A leucine on one strand of the target, bacterial elongation factor Ts, lies at the centre of this site, ringed by side chains of the starting nanobody. All structures and outcomes here are computed, and none is a measurement.

Target sequence: MQLAEMIVTDNNGHVYNHPGNNVLAIVFFEGSDSDVAKEIALQVAAMNPTYLDFDAVPADTISELEVKFREELKESGKPENMIEQILKGKLSKALAEDVLFEQEYIRDGSKKIKNIIPEGFTVSSYTRLSVK

Starting nanobody: QVQLQESGGGLVQAGGSLRLSCAASGTISNIELSGWYRQAPGKEREFVATIVRNGSLIYADSVKGRFTISRDNAKNTVYLQMNSLKPEDTAVYYCAVVVRDGGRKEYWGQGTQVTVSS

Modelled complex:
């Protein structure tokens, strides 16, 4: 495994270079836990999320999914308050693979990435470049 | 949108040097990283070097100590100084940038040929 590790004082960044040199992932963070930063960089390299969190997902993308799921649920005959609860779950599930904080953690699928982030640690951004 | 143009390739004897340039044009904001990749005949494209927005430099083990990546932000140009060239460095060299625009977008140049003769 080729692992490049660098922390820069003005914007802490952890770099992961996947074996074979064909995927590079970088996580920018605040805080002191470089082990968490390493795990998030590995997650980014492996799972290729498009968005950091739900707030980064475009409103159009959410609205399109919401309309589709709402139409499906209305055909089921369920009460309106139940539809809203089920809709929220379906949206989260449909977006989870593309939203880093909502992804299942690759080392422990019982946890999401947002659940491994300790207090005082903030992921400010990430980037990834891949070739095959 | 970002357009990339590589230059500086050519034929050089082993032990020689070349400097590649990658000029970026178009709407250039939020570049998170710039880098160089290469593809030798019959092989997959492989990572060579990258420079991150925060100034961090990352190199493939095969080029460490011989290649240097740098950036001129005023010219939106990324350079790869290649010293002590070996025949194994023969490849098409591609420039790439990653831009944050709501999501993440990758842009690639068309490549420049580097040929190192023994």
């Amino acid at each position: 495994m080729q692992l490049a590790e660098m922390i820069v004082t003005d914007n802490n960044g952890h770099v992961y270079n996947h074996p074979g040199n064909n995927v590079l992932a970088i996580v920018f963070f605040e805080g002191s836990d470089s082990d968490v930063a390493k795990e998030i960089a590995l997650q980014v390299a492996a799972m290729n999320p498009t968005y950091l969190d739900f707030d980064a997902v475009p409103a159009d993308t959410i609205s399109e999914l919401e309309v589709k799921f709402r139409e499906e649920l209305k055909e089921s005959g369920k009460p309106e308050n139940m539809i809203e609860q089920i809709l929220k779950g379906k949206l989260s599930k449909a977006l989870a693979e593309d939203v880093l904080f909502e992804q299942e953690y690759i080392r422990d699928g019982s946890k999401k990435i947002k659940n491994i982030i300790p207090e005082g640690f903030t992921v400010s951004s990430y980037t990834r470049l891949s070739v095959k | 949108q970002v357009q990339l143009q590589e230059s500086g390739g050519g034929l050089v004897q082993a032990g020689g040097s070349l400097r590649l340039s990658c000029a970026a044009s178009g709407t250039i904001s939020n570049i998170e990283l710039s880098g160089w990749y290469r593809q030798a005949p019959g092989k997959e494209r492989e990572f060579v070097a990258t420079i991150v927005r925060n100034g961090s430099l990352i190199y493939a083990d095969s080029v460490k100590g011989r290649f240097t990546i740098s950036r001129d932000n005023a010219k939106n140009t990324v350079y790869l100084q290649m010293n002590s060239l070996k025949p194994e460095d023969t490849a098409v060299y591609y420039c790439a940038v990653v831009v944050r625009d709501g999501g993440r977008k990758e842009y690639w140049g068309q490549g420049t040929q580097v040929t190192v003769s023994s």

Numbering runs sequentially along each chain, not by an antibody scheme. The central leucine is target L129, met by binder L33, Y37, A96, V98, E106 and W108. The binder's CDR2 loop covers target V15, L24 and F28. The starting nanobody serves as the current lead until a variant betters it.

Step 1. In the presence of Y59N, predicted binding appears about the same. Neither tyrosine nor asparagine at this CDR2 position keeps a steady contact with the target, so there is probably little to lose. Elsewhere, binder R104 drops its hydrogen bond to the target P49 backbone. The edit is not kept.

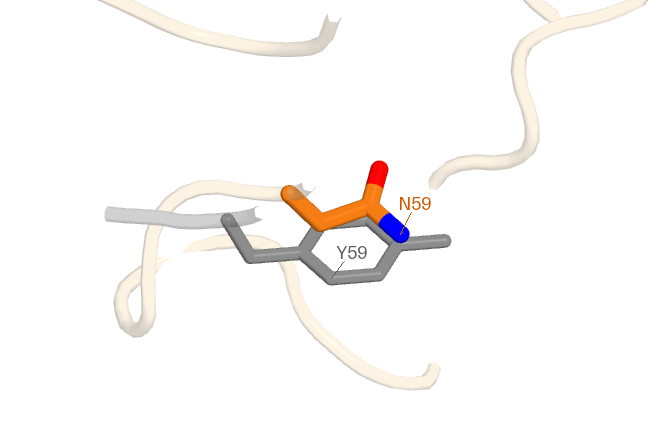
Y59N, with no target residue near enough to draw; close-ups show the old side chain in gray, the new one in orange and target residues in blue. In every panel, a dashed line is a polar contact in that particular model; only those that persist from model to model count as bonds in the text.

Step 2. The R104M variant is built from the current lead and is predicted to be the weaker binder. In CDR3, the arginine hydrogen-bonds to target N48 and the backbones of P49 and R128, and rests against T127 and R128. With methionine, the complex cannot be modelled confidently. Methionine removes a like-charge pairing with target R128, but its side chain cannot donate hydrogen bonds, which is likely the greater cost. Arginine stays.

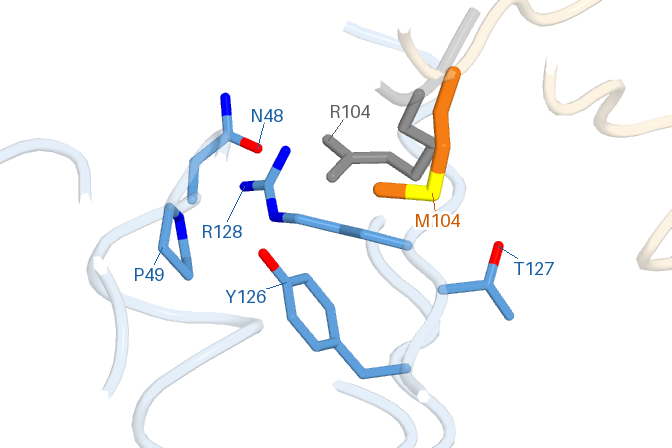
R104M beside target N48, P49, T127 and R128.

Step 3. Y59N and R104M are examined together, and predicted binding worsens. Binder Y59 has no steady contact to give up, whereas R104 has its hydrogen bonds, and the pair yields no reliable placement. The single edits point to R104M as the cause. Neither is kept.

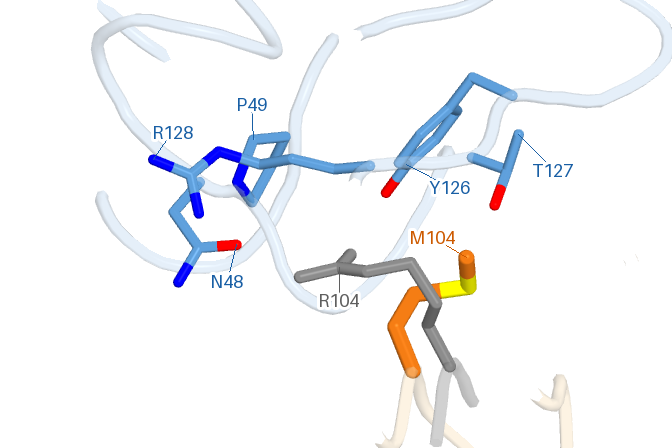
R104M in the paired variant, with target N48, P49, T127 and R128.

Step 4. With E106Y, modelled binding weakens. The CDR3 glutamate lies against target L129, while the tyrosine variant has no dependable pose from which to read contacts. The ring may be too bulky here, or the negative charge may be missed. The current lead stands.

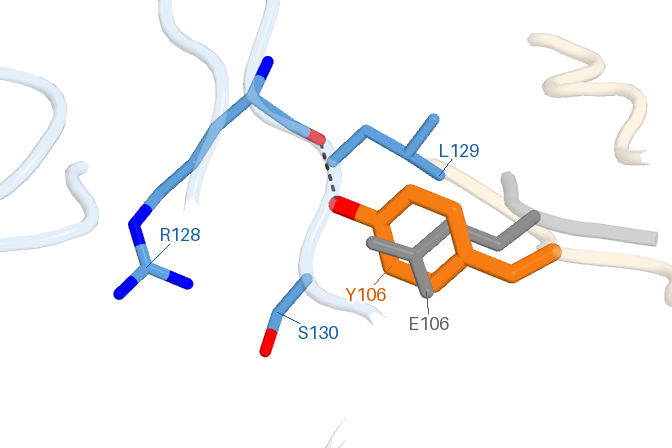
E106Y next to target R128, L129 and S130.

Step 5. In the presence of T50R, predicted binding appears diminished. Binder T50, in CDR2, touches target L24, and with arginine the nanobody's placement becomes uncertain. A long, charged side chain plausibly fits poorly against this nonpolar spot. The edit is dropped.

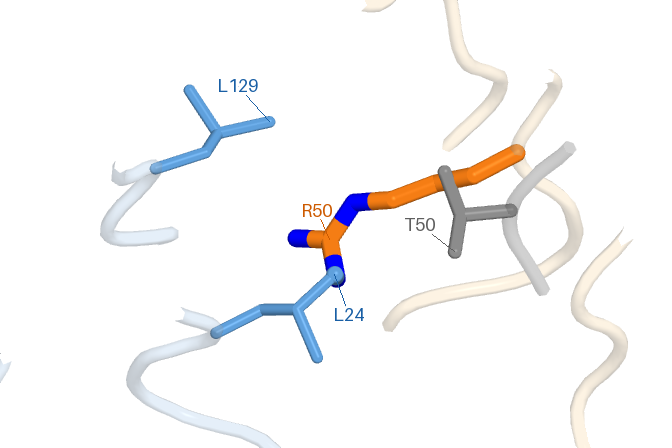
Binder T50R with target L24 and L129.

Step 6. The variant carrying R53K and R104K is built from the current lead and is predicted to be the stronger binder. Binder position 53 makes no steady contact as either residue. K104 retains the hydrogen bonds to target N48 and the R128 backbone, still near the positive charge of R128, but gives up the P49 bond and arginine's packing. Binder F47 and S56 gain contacts with target L24 and F28, respectively, while binder T50 loosens from L24 and R100 loses its bond to the target Y126 backbone.

Unlike methionine, lysine remains a charged hydrogen-bond donor, which may explain why it is tolerated. Neither edit can be credited alone, and both enter the current lead.

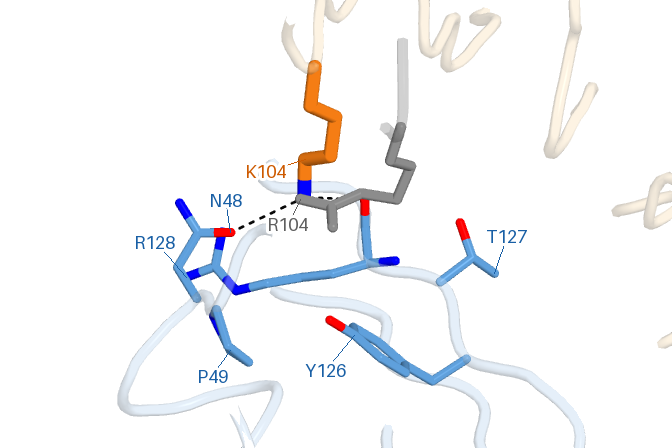
R104K among target N48, P49, T127 and R128.

Step 7. The edits under study are T50W and E106Y, and computed binding worsens sharply. In the current lead, binder T50 only grazes target L24 and I26, while E106 contacts target L129 and S130 and hydrogen-bonds to the S130 backbone. With both aromatic rings, no trustworthy arrangement emerges. E106Y is unfavorable alone in step 4, and tryptophan's share is not isolated. Both are discarded.

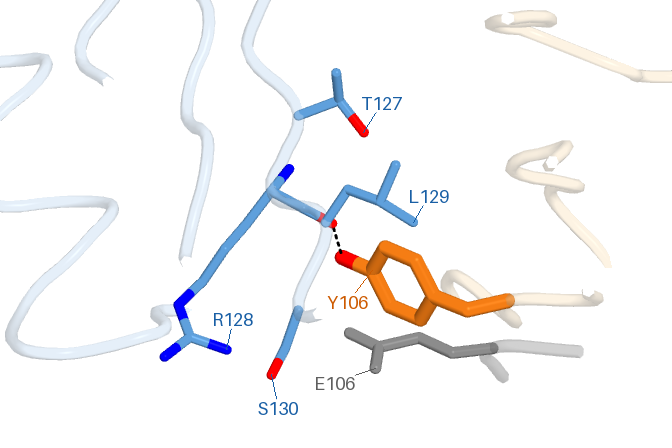
E106Y alongside target T127, R128, L129 and S130.

Step 8. With I58V, predicted binding improves. The CDR2 isoleucine touches target V15, whereas valine meets both V15 and M6. Being one carbon smaller may let it settle closer to this hydrophobic patch. Binder E106 stops packing against target S130. V58 is carried forward.

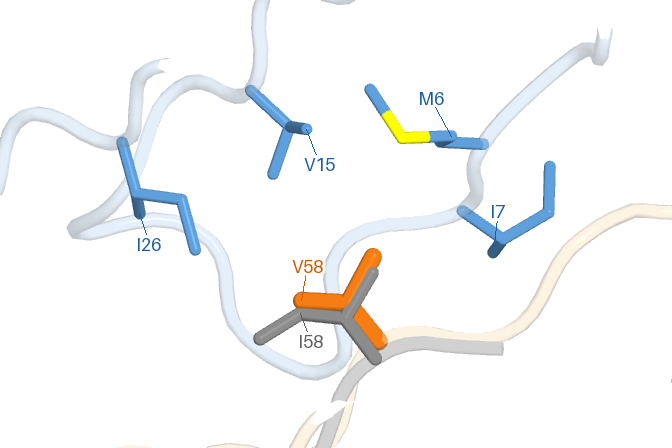
I58V with target M6, I7, V15 and I26.

Step 9. In the presence of E106D, modelled binding appears enhanced. Glutamate touches target L129 and hydrogen-bonds to the side chain and backbone of S130; aspartate keeps only the L129 contact. Binder K104 gains packing against target R128 and loses its bond to N48. A shorter acid may let CDR3 sit more comfortably, though the contacts do not clearly explain the gain. D106 joins the current lead.

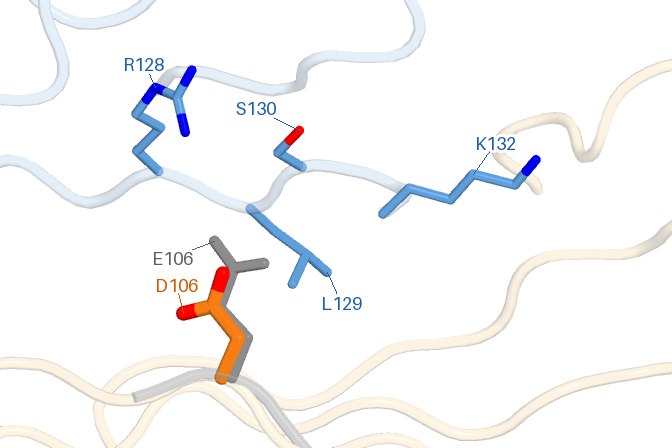
E106D near target R128, L129, S130 and K132.

Step 10. The Y59N variant, rebuilt from the current lead, is predicted to be neither stronger nor weaker. By now, binder Y59 leans on target I7 and shares a backbone hydrogen bond with target E5. Asparagine loses the packing but keeps the bond, suggesting that the main chain matters more here than the ring. Tyrosine stays.

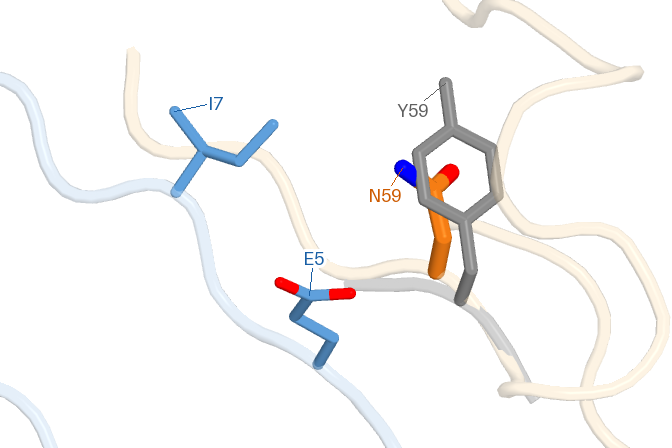
Y59N beside target E5 and I7.

Step 11. The edit examined is K104M, and predicted binding falls steeply. Lysine lies against target R128 and hydrogen-bonds to its backbone; the methionine variant cannot be placed with confidence. As in step 2, a long side chain seems insufficient without a charged, hydrogen-donating tip. Lysine is retained.

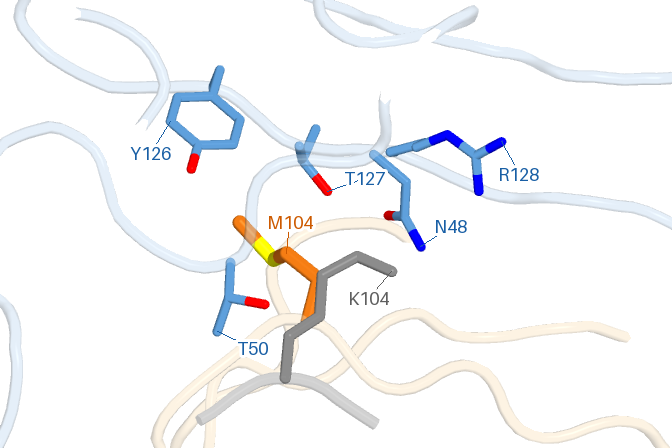
K104M with target N48, T50, Y126, T127 and R128.

Step 12. With G103P, computed binding weakens greatly. This CDR3 glycine just brushes target T50 and Y51, and proline makes no lasting contact. The larger losses are remote: binder L57 and Y59 lose their backbone bonds to target I7 and E5, and Y59 comes off I7. Proline's restricted backbone may reshape the loop and shift the whole nanobody. The edit is not kept.

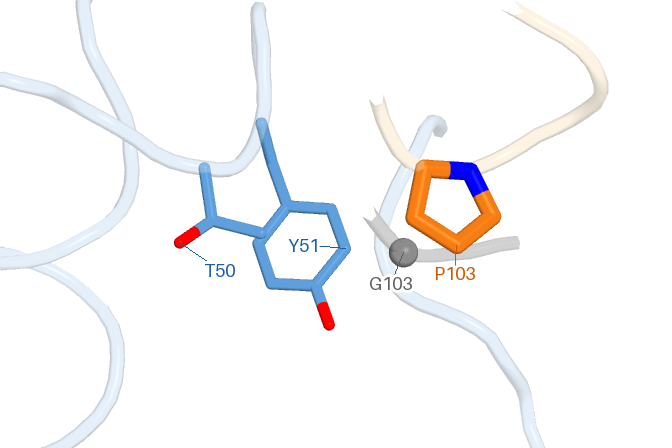
G103P near target T50 and Y51.

Step 13. In the presence of V98T, predicted binding appears much diminished. Valine in CDR3 presses against target L129, while threonine only skims T127, R128 and L129. Also lost are the hydrogen bonds from binder E32 to target T127 and from binder D61 to target L3, along with the Y59 contact with I7. The two side chains are similar in shape, so placing a hydroxyl beside the central leucine is the likely problem. Valine stays.

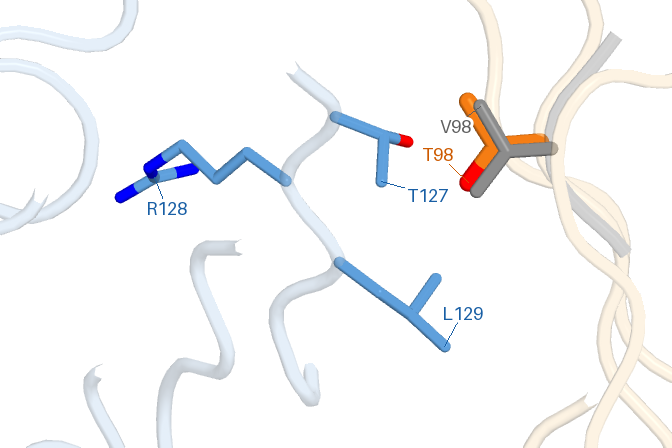
V98T with target T127, R128 and L129.

Step 14. The T50M variant, built from the current lead, is predicted to be the weaker binder. Binder T50 scarcely reaches target L24 and I26, whereas methionine packs against L24. The binder G102 backbone gains a hydrogen bond to target Y51, but D61 loses its backbone bond to target L3. As with arginine, extra bulk may disturb the wider fit. The edit is dropped.

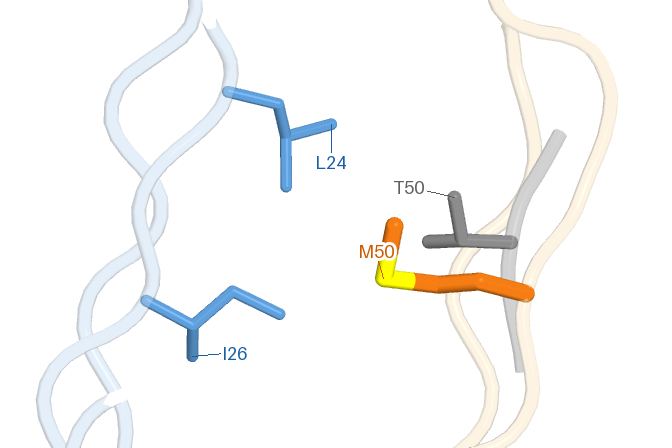
Binder T50M beside target L24 and I26.

Step 15. Y59N and V98T are considered together, and modelled binding worsens. Binder N59 loses the bond to target E5 and the packing on I7, only grazing E5 and M6. T98 again slackens the contact with target L129, while the binder G102 backbone gains a bond to target Y51. The single edits implicate V98T, though the contacts do not establish why the pair suffers less than V98T alone. Neither is kept.

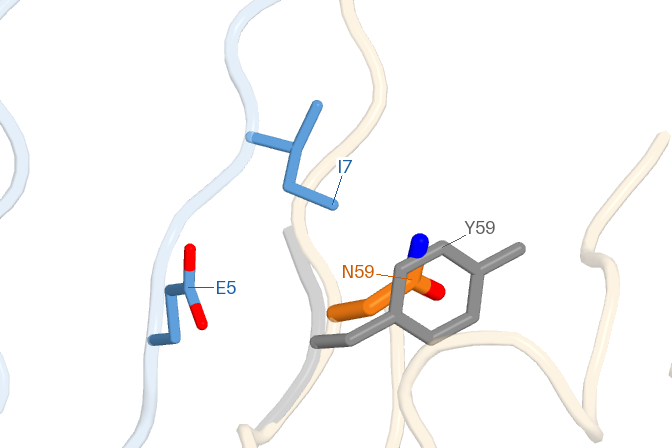
Y59N in the paired variant, with target E5 and I7.

Step 16. With L33E, predicted binding weakens severely. The CDR1 leucine sits against target T127, and the glutamate variant finds no convincing pose. Burying a charge on this largely nonpolar face is probably costly. Leucine stays.

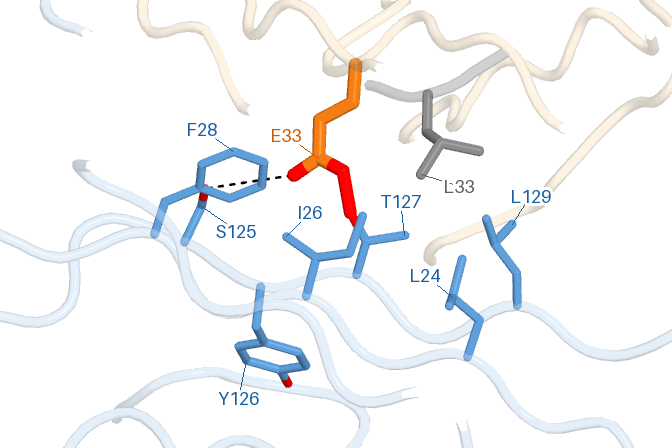
L33E with target L24, I26, F28, T127 and L129.

The best design overall comes from step 9 and carries R53K, I58V, R104K and E106D. It is predicted to bind far better than the start, with moderate confidence in the modelled interface.

Final nanobody: QVQLQESGGGLVQAGGSLRLSCAASGTISNIELSGWYRQAPGKEREFVATIVKNGSLVYADSVKGRFTISRDNAKNTVYLQMNSLKPEDTAVYYCAVVVRDGGKKDYWGQGTQVTVSS

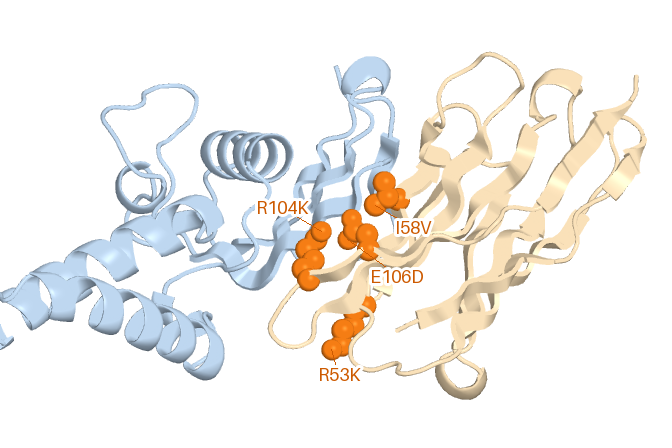
The final complex, with the target in pale blue, the binder in pale orange and side chains that differ from the start as orange spheres.

The predictions favor a largely hydrophobic cover over target L129 and V131, supplied by binder Y37, A96, V98 and W108, with L33 against neighboring target T127. A second patch sets binder V52, N54 and S56 on target F28 and a compact valine at 58 on target M6 and V15. Beside it, binder L57, Y59 and D61 pair by backbone with target I7, E5 and L3, and position 59 accepts tyrosine or asparagine.

In CDR3, the predictions favor a positively charged hydrogen-bond donor at 104, a short acid at 106 and glycine at 103, while CDR2 does best with its small threonine at 50. They disfavor methionine at 104, tyrosine at 106, proline at 103, bulkier residues at 50, and added polarity at 33 or 98.